Biochemist: The target is the mycobacterial lipoprotein LpqH: MHSRLVAGAAALWVAGGVAGCSDPATAARPAGALPAGTAEISIGGATQGKTNAVNCSTTASLTAINTGDENSGTTSSIDSADGLAVQFTEIRNVGGFTGSYWADLGPAAEVEMTGGTYLMTGSATGFKADNPSARTTETFSIRVTC

The starting antibody Fv is: VH: QVQLQESGPGLVKPSETLSLTCTVSGFSSSIDHRHWVRQAPGKGLEWLGVIYPDGSTNYNTPFTSRLTISVDTSKNQFSLKLSSVTAADTAVYYCAREYQILILHWGQGTLVTVSS VL: EIVLTQSPDFQSVTPKEKVTITCRASQSVEDFLHWYQQKPDQSPKLLIKHATYLDSGIPSRFSGSGSGTDFTLTINSLEAEDAATYYCQQDLIQPYTFGQGTKLEIK

This is the structural model for those sequences.
């Protein structure tokens, strides 16, 4: 519901310092926050850019987050029952990397939320598209706002 | 919830082709790698090869001239063919997949005996 | 090809004793080393993944340690049901390889 708002470009009428015709002033997003329905992914420290292909769903304490599509994108599960924790992250051909993070296979990935944006960081094990017979480990960073 | 089941003839004659199918039930990921492993009676485990999602393969060196692994995505199956078999190819054959590229998930295994 | 050499090949052990099985890789496999238990007429069952992490449902008497080339599986208080053959397996680079196995018997 607090998504917002699209009519903002010409409507700086909402800030408290400006005597707008009414409501609601759109506050600047915190540093690192993204617009609703967007994500930004980095693999091995190299940014792969931003995407508007984001789909989120929550059932009980689990939030599933999909970015991209079945051929190139990510799928993550975040559990909020006892603070935020990443259950798994699947990376599908992003920056030539395909791999997975799983909570019980190594150091826990980190997740935090600021201004409605999740930031998940960790390491995934997988392979590069041009050398699938050898495993590699890549760091990942996924910023996403549902 | 995903299960793998090997099927095929349990008896194969020398010099013929051993042919097995692995049927995957339940959902499987398009990024899974699909493997065959075998174990001769009383012996250790031997990795045979893998087929990747794009259809390319990597076979263990002793089998490069005799082994073919293929996939039928419409039936959620992948297969093994091993040509010119001898008694040394008698083994329990396992199919397996790397779920989300992490850990092999194994089928039950099927014994294939090579005998006249 | 990465050769995995286990020690011992066979061990007869008394219940409640500590058992140690080693696996040495011919070159570094980092932490891409897994331990399996196999009982007669069964598929291999994963015990330890990535050298040190217990698989779900595995009793805490099992533990793994090591990285690089030298790895150890420990059974801290052997139970009768632990009689089996144990294999290490590497999946850092294909071909995937297995150790030759360590057979544990009770007595």
């Amino acid at each position: 519901m607090h998504s917002r708002l699209v009519a903002g470009a010409a409507a700086l009428w909402v800030a408290g310092g400006v005597a707008g015709c009414s409501d609601p002033a759109t506050a600047a997003r915190p540093a690192g926050a993204l617009p609703a329905g967007t994500a930004e992914i980095s693999i091995g420290g190299a940014t792969q850019g931003k995407t508007n292909a984001v789909n989120c769903s929550t059932t009980a304490s689990l939030t599933a987050i999909n970015t991209g599509d079945e051929n190139s994108g990510t799928t993550s599960s975040i559990d909020s029952a006892d603070g935020l924790a990443v259950q798994f992250t699947e990376i599908r051909n992003v920056g030539g990397f395909t791999g997975s993070y799983w909570a019980d296979l190594g150091p826990a990935a980190e997740v935090e939320m600021t201004g409605g944006t999740y930031l998940m960081t960790g390491s995934a094990t997988g392979f590069k598209a041009d050398n699938p017979s050898a495993r590699t480990t890549e760091t990942f960073s996924i910023r996403v706002t549902c | 919830q995903v299960q793998l089941q090997e099927s095929g003839p349990g008896l194969v004659k020398p010099s013929e082709t051993l042919s097995l199918t692995c049927t995957v039930s339940g959902f499987s990921s398009s990024i899974d790698h699909r493997h065959w492993v075998r174990q001769a009676p009383g012996k250790g485990l031997e990795w045979l090869g893998v087929i990747y999602p794009d259809g390319s393969t990597n076979y263990n060196t002793p089998f490069t001239s005799r082994l073919t692994i293929s996939v039928d995505t419409s039936k959620n199956q992948f297969s093994l063919k091993l040509s010119s078999v001898t008694a040394a190819d008698t083994a329990v054959y396992y199919c397996a997949r790397e779920y989300q590229i992490l850990i092999l998930h194994w089928g039950q295994g099927t014994l294939v005996t090579v005998s006249s | 090809e990465i050769v995995l050499t286990q020690s011992p090949d066979f061990q007869s052990v008394t219940p409640k004793e500590k058992v140690t099985i080693t696996c040495r890789a011919s070159q570094s496999v980092e932490d891409f080393l897994h331990w399996y238990q196999q009982k007669p007429d069964q598929s291999p069952k994963l015990l330890i993944k990535h050298a040190t992490y217990l698989d779900s449902g595995i009793p805490s008497r099992f533990s793994g340690s090591g990285s690089g080339t030298d790895f150890t599986l420990t059974i801290n208080s052997l139970e009768a049901e632990d009689a089996a053959t144990y294999y290490c397996q590497q999946d850092l680079i294909q071909p995937y390889t297995f150790g030759q196995g360590t057979k544990l018997e009770i007595k």

Where do they meet?

Structural biologist: All structures and outcomes here are computed predictions, with no binding measured. Numbering runs sequentially along each chain; H: and L: mark the antibody's heavy and light chains, and target residues have no prefix. CDR-H1 lies against E90, R92 and F127, and CDR-H3 reaches W102. The light chain covers L105 and follows the loop from S133 to R135, whose arginine forms salt bridges with H:E98 and L:D91.

Biochemist: L:Y53 in CDR-L2 rests on L105. How would you categorise L:Y53->F?

Structural biologist: Affinity-reducing, in the prediction. Phenylalanine still meets L105, while L:I93 leaves A134 and L:Y96 gains a hydrogen bond to R135. These contacts don't explain why losing the hydroxyl matters. The start remains our reference, the best design so far.

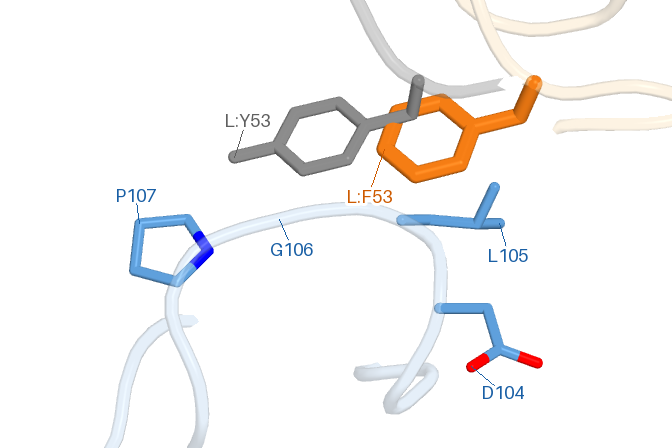
L:Y53->F beside L105, with the old side chain gray, the new one orange and target residues blue. Dashes in these pictures mark polar contacts in a single prediction; a bond that most other predictions lack is treated as absent in the text.

Biochemist: H:E98 in CDR-H3 pairs with R135. Can H:E98->D be regarded as beneficial?

Structural biologist: Yes, it is predicted to be, and it becomes the reference. Aspartate keeps the salt bridge, though L:I93 loses A134. A shorter side chain may fit more easily beside the arginine.

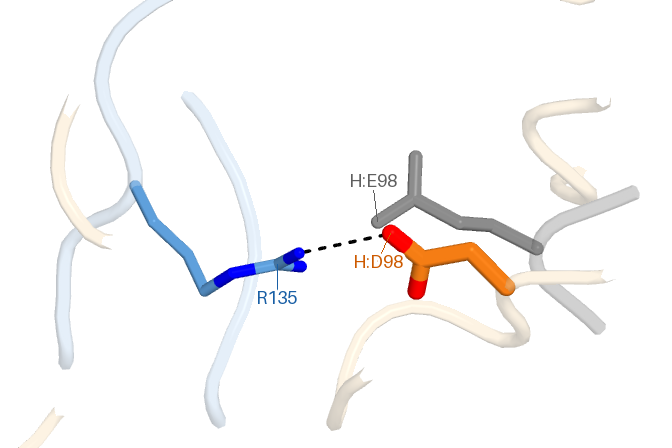
H:E98->D beside target R135.

Biochemist: In this reference, H:I101 of CDR-H3 touches W102 and L105. Does H:I101->L tighten or loosen binding?

Structural biologist: Seemingly neither, as modelled, so isoleucine stays. Leucine trades those contacts for a backbone hydrogen bond to R135, perhaps an even exchange between similarly sized hydrophobic residues.

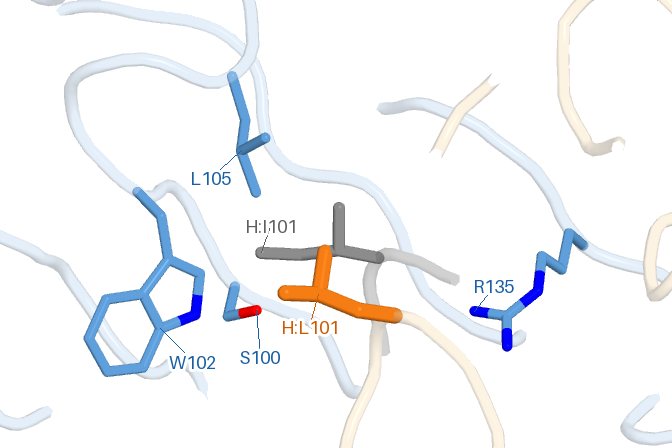
H:I101->L with target W102, L105 and R135.

Biochemist: Its neighbour H:L102 only grazes L105 and R135. Is changing both, H:I101->N + H:L102->V, favourable or unfavourable?

Structural biologist: Unfavourable, by the prediction. Asparagine meets T125, valine has no lasting contact, and H:Y52 gains a hydrogen bond to the P132 backbone. Losing hydrophobic cover around W102 and L105 may be the cost, but neither swap is isolated.

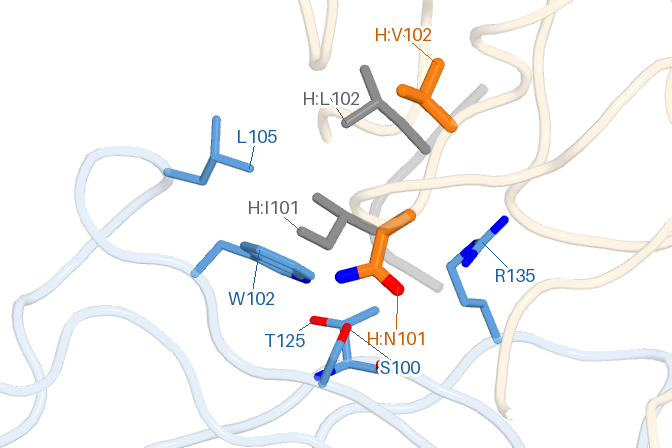
H:I101->N + H:L102->V with target W102, L105, T125 and R135.

Biochemist: H:D98 has its salt bridge to R135. Does H:D98->T favour binding or disfavour it?

Structural biologist: Favours it, the model suggests, and threonine enters the reference. It hardly reaches R135, so that salt bridge appears dispensable. Moving from glutamate to aspartate to threonine may ease crowding or the cost of burying an acid.

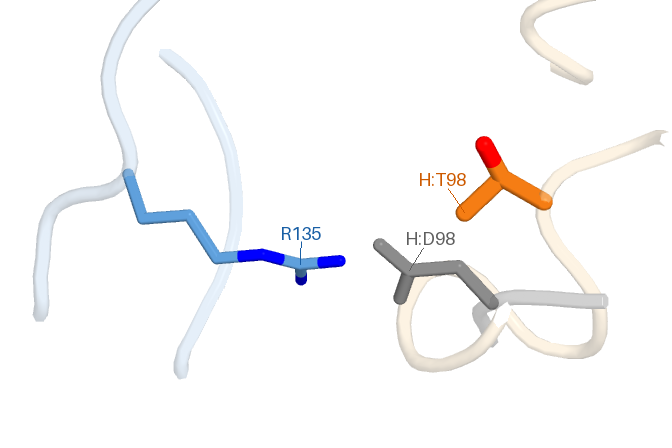
H:D98->T beside target R135.

Biochemist: H:H33 in CDR-H1 contacts F127, while L:Q94 in CDR-L3 lies against S133, their backbones hydrogen-bonded. Tell me plainly whether H:H33->P + L:Q94->I helps or harms.

Structural biologist: It harms predicted binding badly. The antibody cannot be placed reliably, so there are no new contacts to read. Proline might distort the heavy-chain backbone, or branched isoleucine disturb the S133 pairing; either could be responsible.

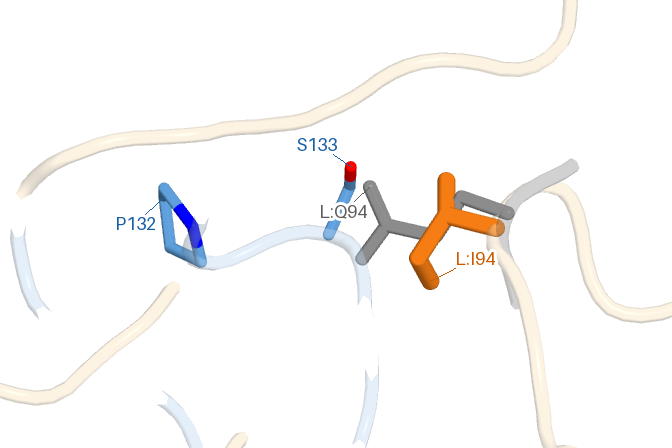
L:Q94->I with target P132 and S133.

Biochemist: H:S30 in CDR-H1 hydrogen-bonds to N71. Which category does H:S30->D fall into?

Structural biologist: Affinity-reducing, as computed. Aspartate loses that bond and finds no stable partner. Its negative charge may sit poorly near E70.

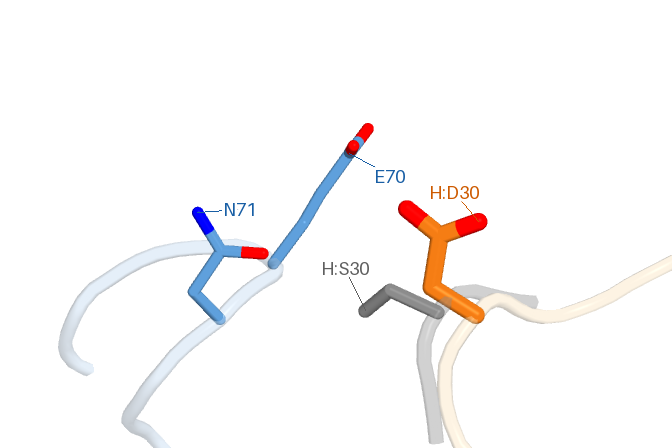
H:S30->D with target E70 and N71.

Biochemist: H:T98 brushes R135, and L:L92 in CDR-L3 bonds to it backbone to backbone. Is H:T98->S + L:L92->S beneficial?

Structural biologist: No, it is predicted to be strongly detrimental, and no trustworthy arrangement emerges. Serine can make the same backbone bond, so the larger side chains may support the loops' shapes. I can't apportion the loss between the swaps.

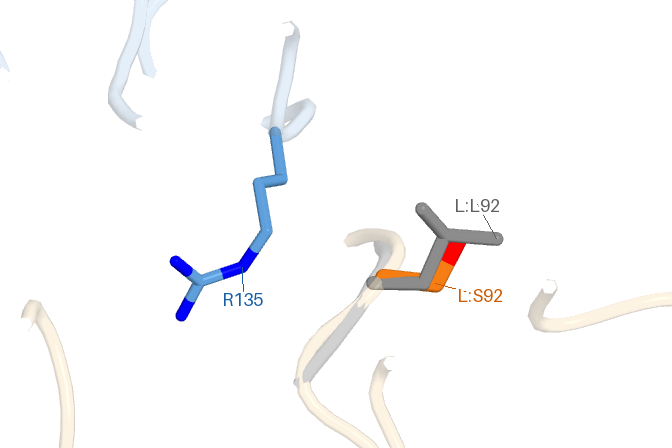
L:L92->S beside target R135.

Biochemist: H:L102 now touches W102 and makes a backbone hydrogen bond to R135; L:I93 in CDR-L3 rests on A134. With H:L102->F + L:I93->Q, is binding tightened or loosened?

Structural biologist: Greatly loosened, by the look of the model. The antibody shifts, with phenylalanine against T125, G126 and R135 and glutamine disengaged. H:Y52 gains S133 and H:Q100 gains L105, but L:F32 leaves T125, and the hydrogen bonds from H:Q100 to S100 and L:L92 to R135 disappear. Either added bulk or lost hydrophobic packing could be unseating it.

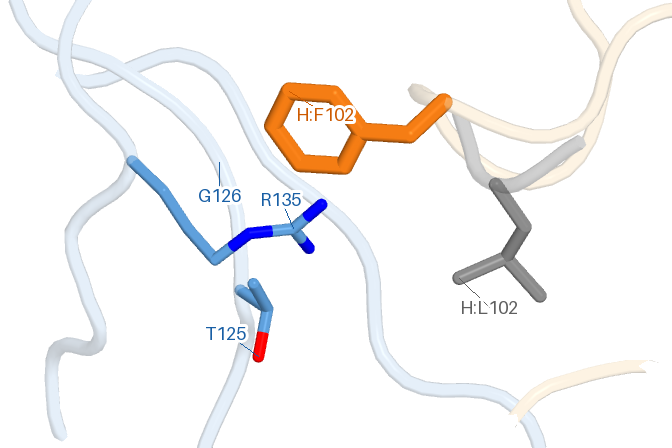
H:L102->F with target T125, G126 and R135, the old binder laid onto the new pose.

Biochemist: Take that A134 contact alone. Is L:I93->A favourable or unfavourable?

Structural biologist: Very unfavourable, in the prediction. Alanine merely skims S133, and the binder again shifts. Isoleucine's hydrophobic bulk probably seats CDR-L3 against this loop, which would also fit the glutamine variant.

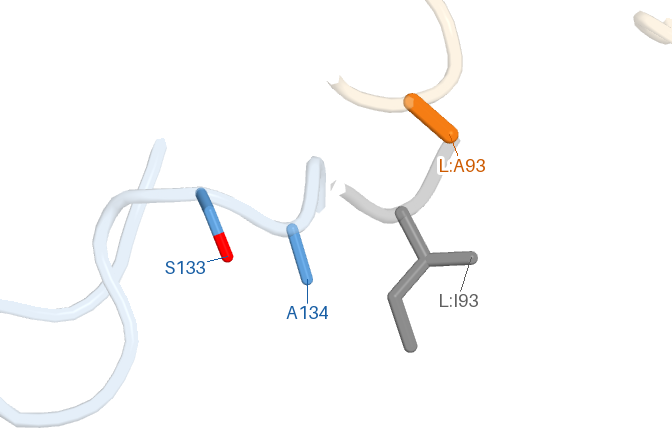
L:I93->A with target S133 and A134.

Biochemist: Framework residue L:K49 lies against L105. Does L:K49->L favour binding or disfavour it?

Structural biologist: The prediction disfavours it heavily and leaves the binding geometry uncertain. Hydrophobicity alone seems insufficient here; lysine's reach or charge may matter, since acidic D104 adjoins L105.

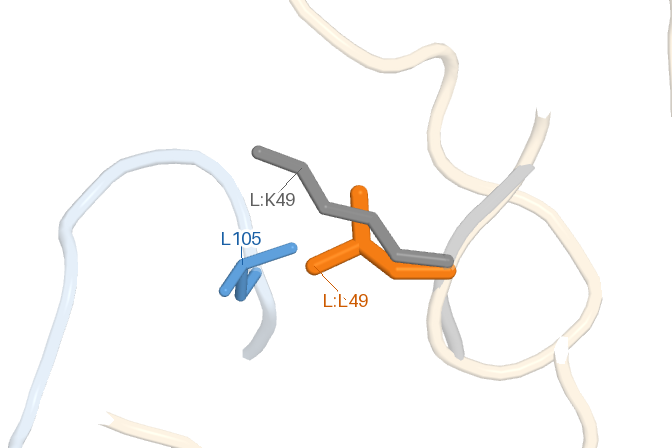
L:K49->L beside target L105, the variant laid onto the earlier design's pose.

Biochemist: H:H33 touches F127, whereas H:L104 in CDR-H3 has no persistent target contact. Does H:H33->L + H:L104->H help or harm?

Structural biologist: It is predicted to help, and both swaps join the reference. Leucine keeps the F127 contact, and H:H104 stays off the target. As the binder shifts, H:S29 hydrogen-bonds to E90, and H:Y52 meets F127 and bonds to the P132 backbone. Backbone hydrogen bonds are lost from H:Q100 to S100 and from H:L102 and L:D91 to R135. Leucine may suit the nonpolar ring better, but the swaps share the credit.

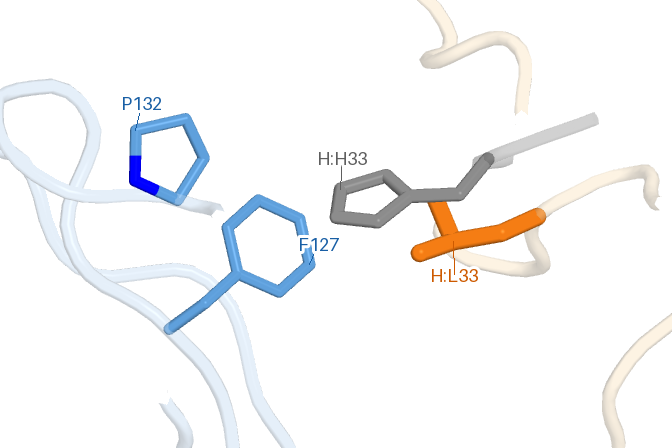
H:H33->L with target F127 and P132.

Biochemist: H:Y99 in CDR-H3 leans on W102. How do you categorise H:Y99->F?

Structural biologist: Affinity-neutral, as modelled, so tyrosine stays. Phenylalanine also contacts W102, suggesting that the hydroxyl contributes little.

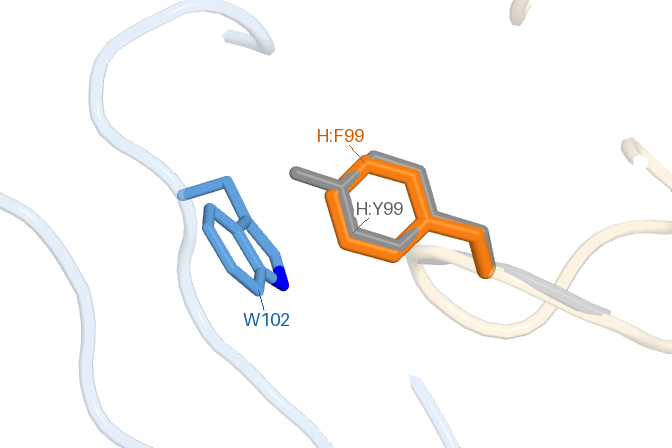
H:Y99->F beside target W102, the old binder laid onto the new pose.

Biochemist: Next door, H:Q100 lies against W102 and L105 and hydrogen-bonds to D104. Can H:Q100->K be considered beneficial?

Structural biologist: No, the predicted effect is severely detrimental. Lysine retains W102 and forms a salt bridge with D104, but loses L105, while L:Y96 loses its hydrogen bond to R135. The ion pair may not repay the cost of burying a charge beside hydrophobic residues.

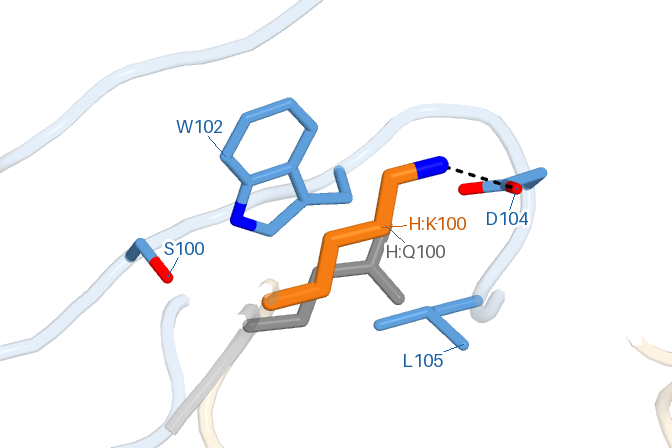
H:Q100->K with target W102, D104 and L105.

Biochemist: H:I31 in CDR-H1 sits across E90, R92 and T98. Is H:I31->H favourable or unfavourable?

Structural biologist: Unfavourable, as computed. Histidine keeps R92, touches N71 and hydrogen-bonds to the E70 backbone, but leaves E90 and T98. The bonds from H:S29 to E90 and L:Y96 to R135 also go. Isoleucine probably fits the nonpolar parts of these strand residues better.

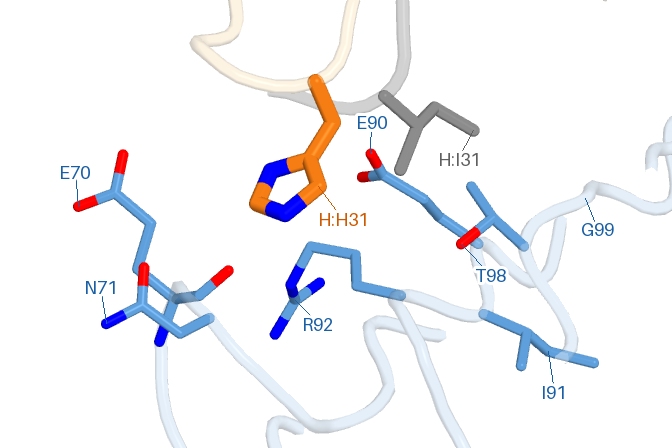
H:I31->H with target E70, N71, E90, R92 and T98.

Biochemist: Which variant ranks highest overall?

Structural biologist: The one carrying H:H33->L + H:E98->T + H:L104->H, which has a confidently modelled interface and is predicted to be far better than the start: VH: QVQLQESGPGLVKPSETLSLTCTVSGFSSSIDLRHWVRQAPGKGLEWLGVIYPDGSTNYNTPFTSRLTISVDTSKNQFSLKLSSVTAADTAVYYCARTYQILIHHWGQGTLVTVSS VL: EIVLTQSPDFQSVTPKEKVTITCRASQSVEDFLHWYQQKPDQSPKLLIKHATYLDSGIPSRFSGSGSGTDFTLTINSLEAEDAATYYCQQDLIQPYTFGQGTKLEIK

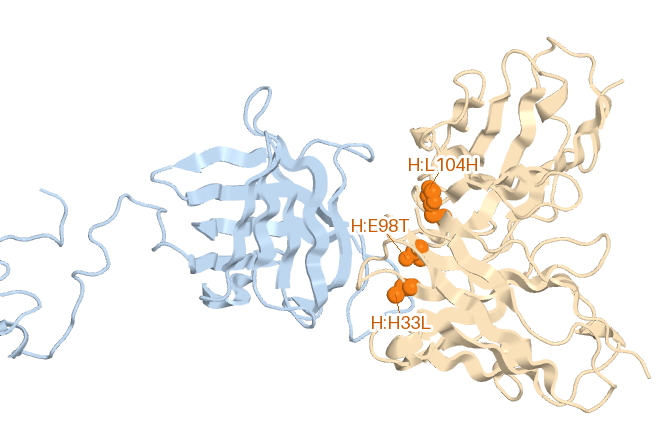
The final complex, with the target pale blue, the binder pale orange and side chains that differ from the start as orange spheres.

Biochemist: So what does LpqH want from a binder?

Structural biologist: The predictions favour holding R135 with acidic L:D91, aromatic L:F32 and L:Y96, and the H:I101 backbone, while H:98 does best as small, neutral threonine. Along the same target loop, L:L92 and L:Q94 supply backbone pairing, with bulky, hydrophobic L:I93 on A134.

Around W102, D104 and L105, they favour an aromatic ring at H:99, neutral glutamine at H:100, lysine at L:49 and tyrosine at L:53. In CDR-H1, they favour serine at H:30, isoleucine at H:31 and leucine against F127 at H:33, the latter seen only alongside H:H104.

They argue against shrinking L:I93, making L:K49 hydrophobic, or adding charge at H:30 or H:100. An extra salt bridge does not by itself improve predicted binding here.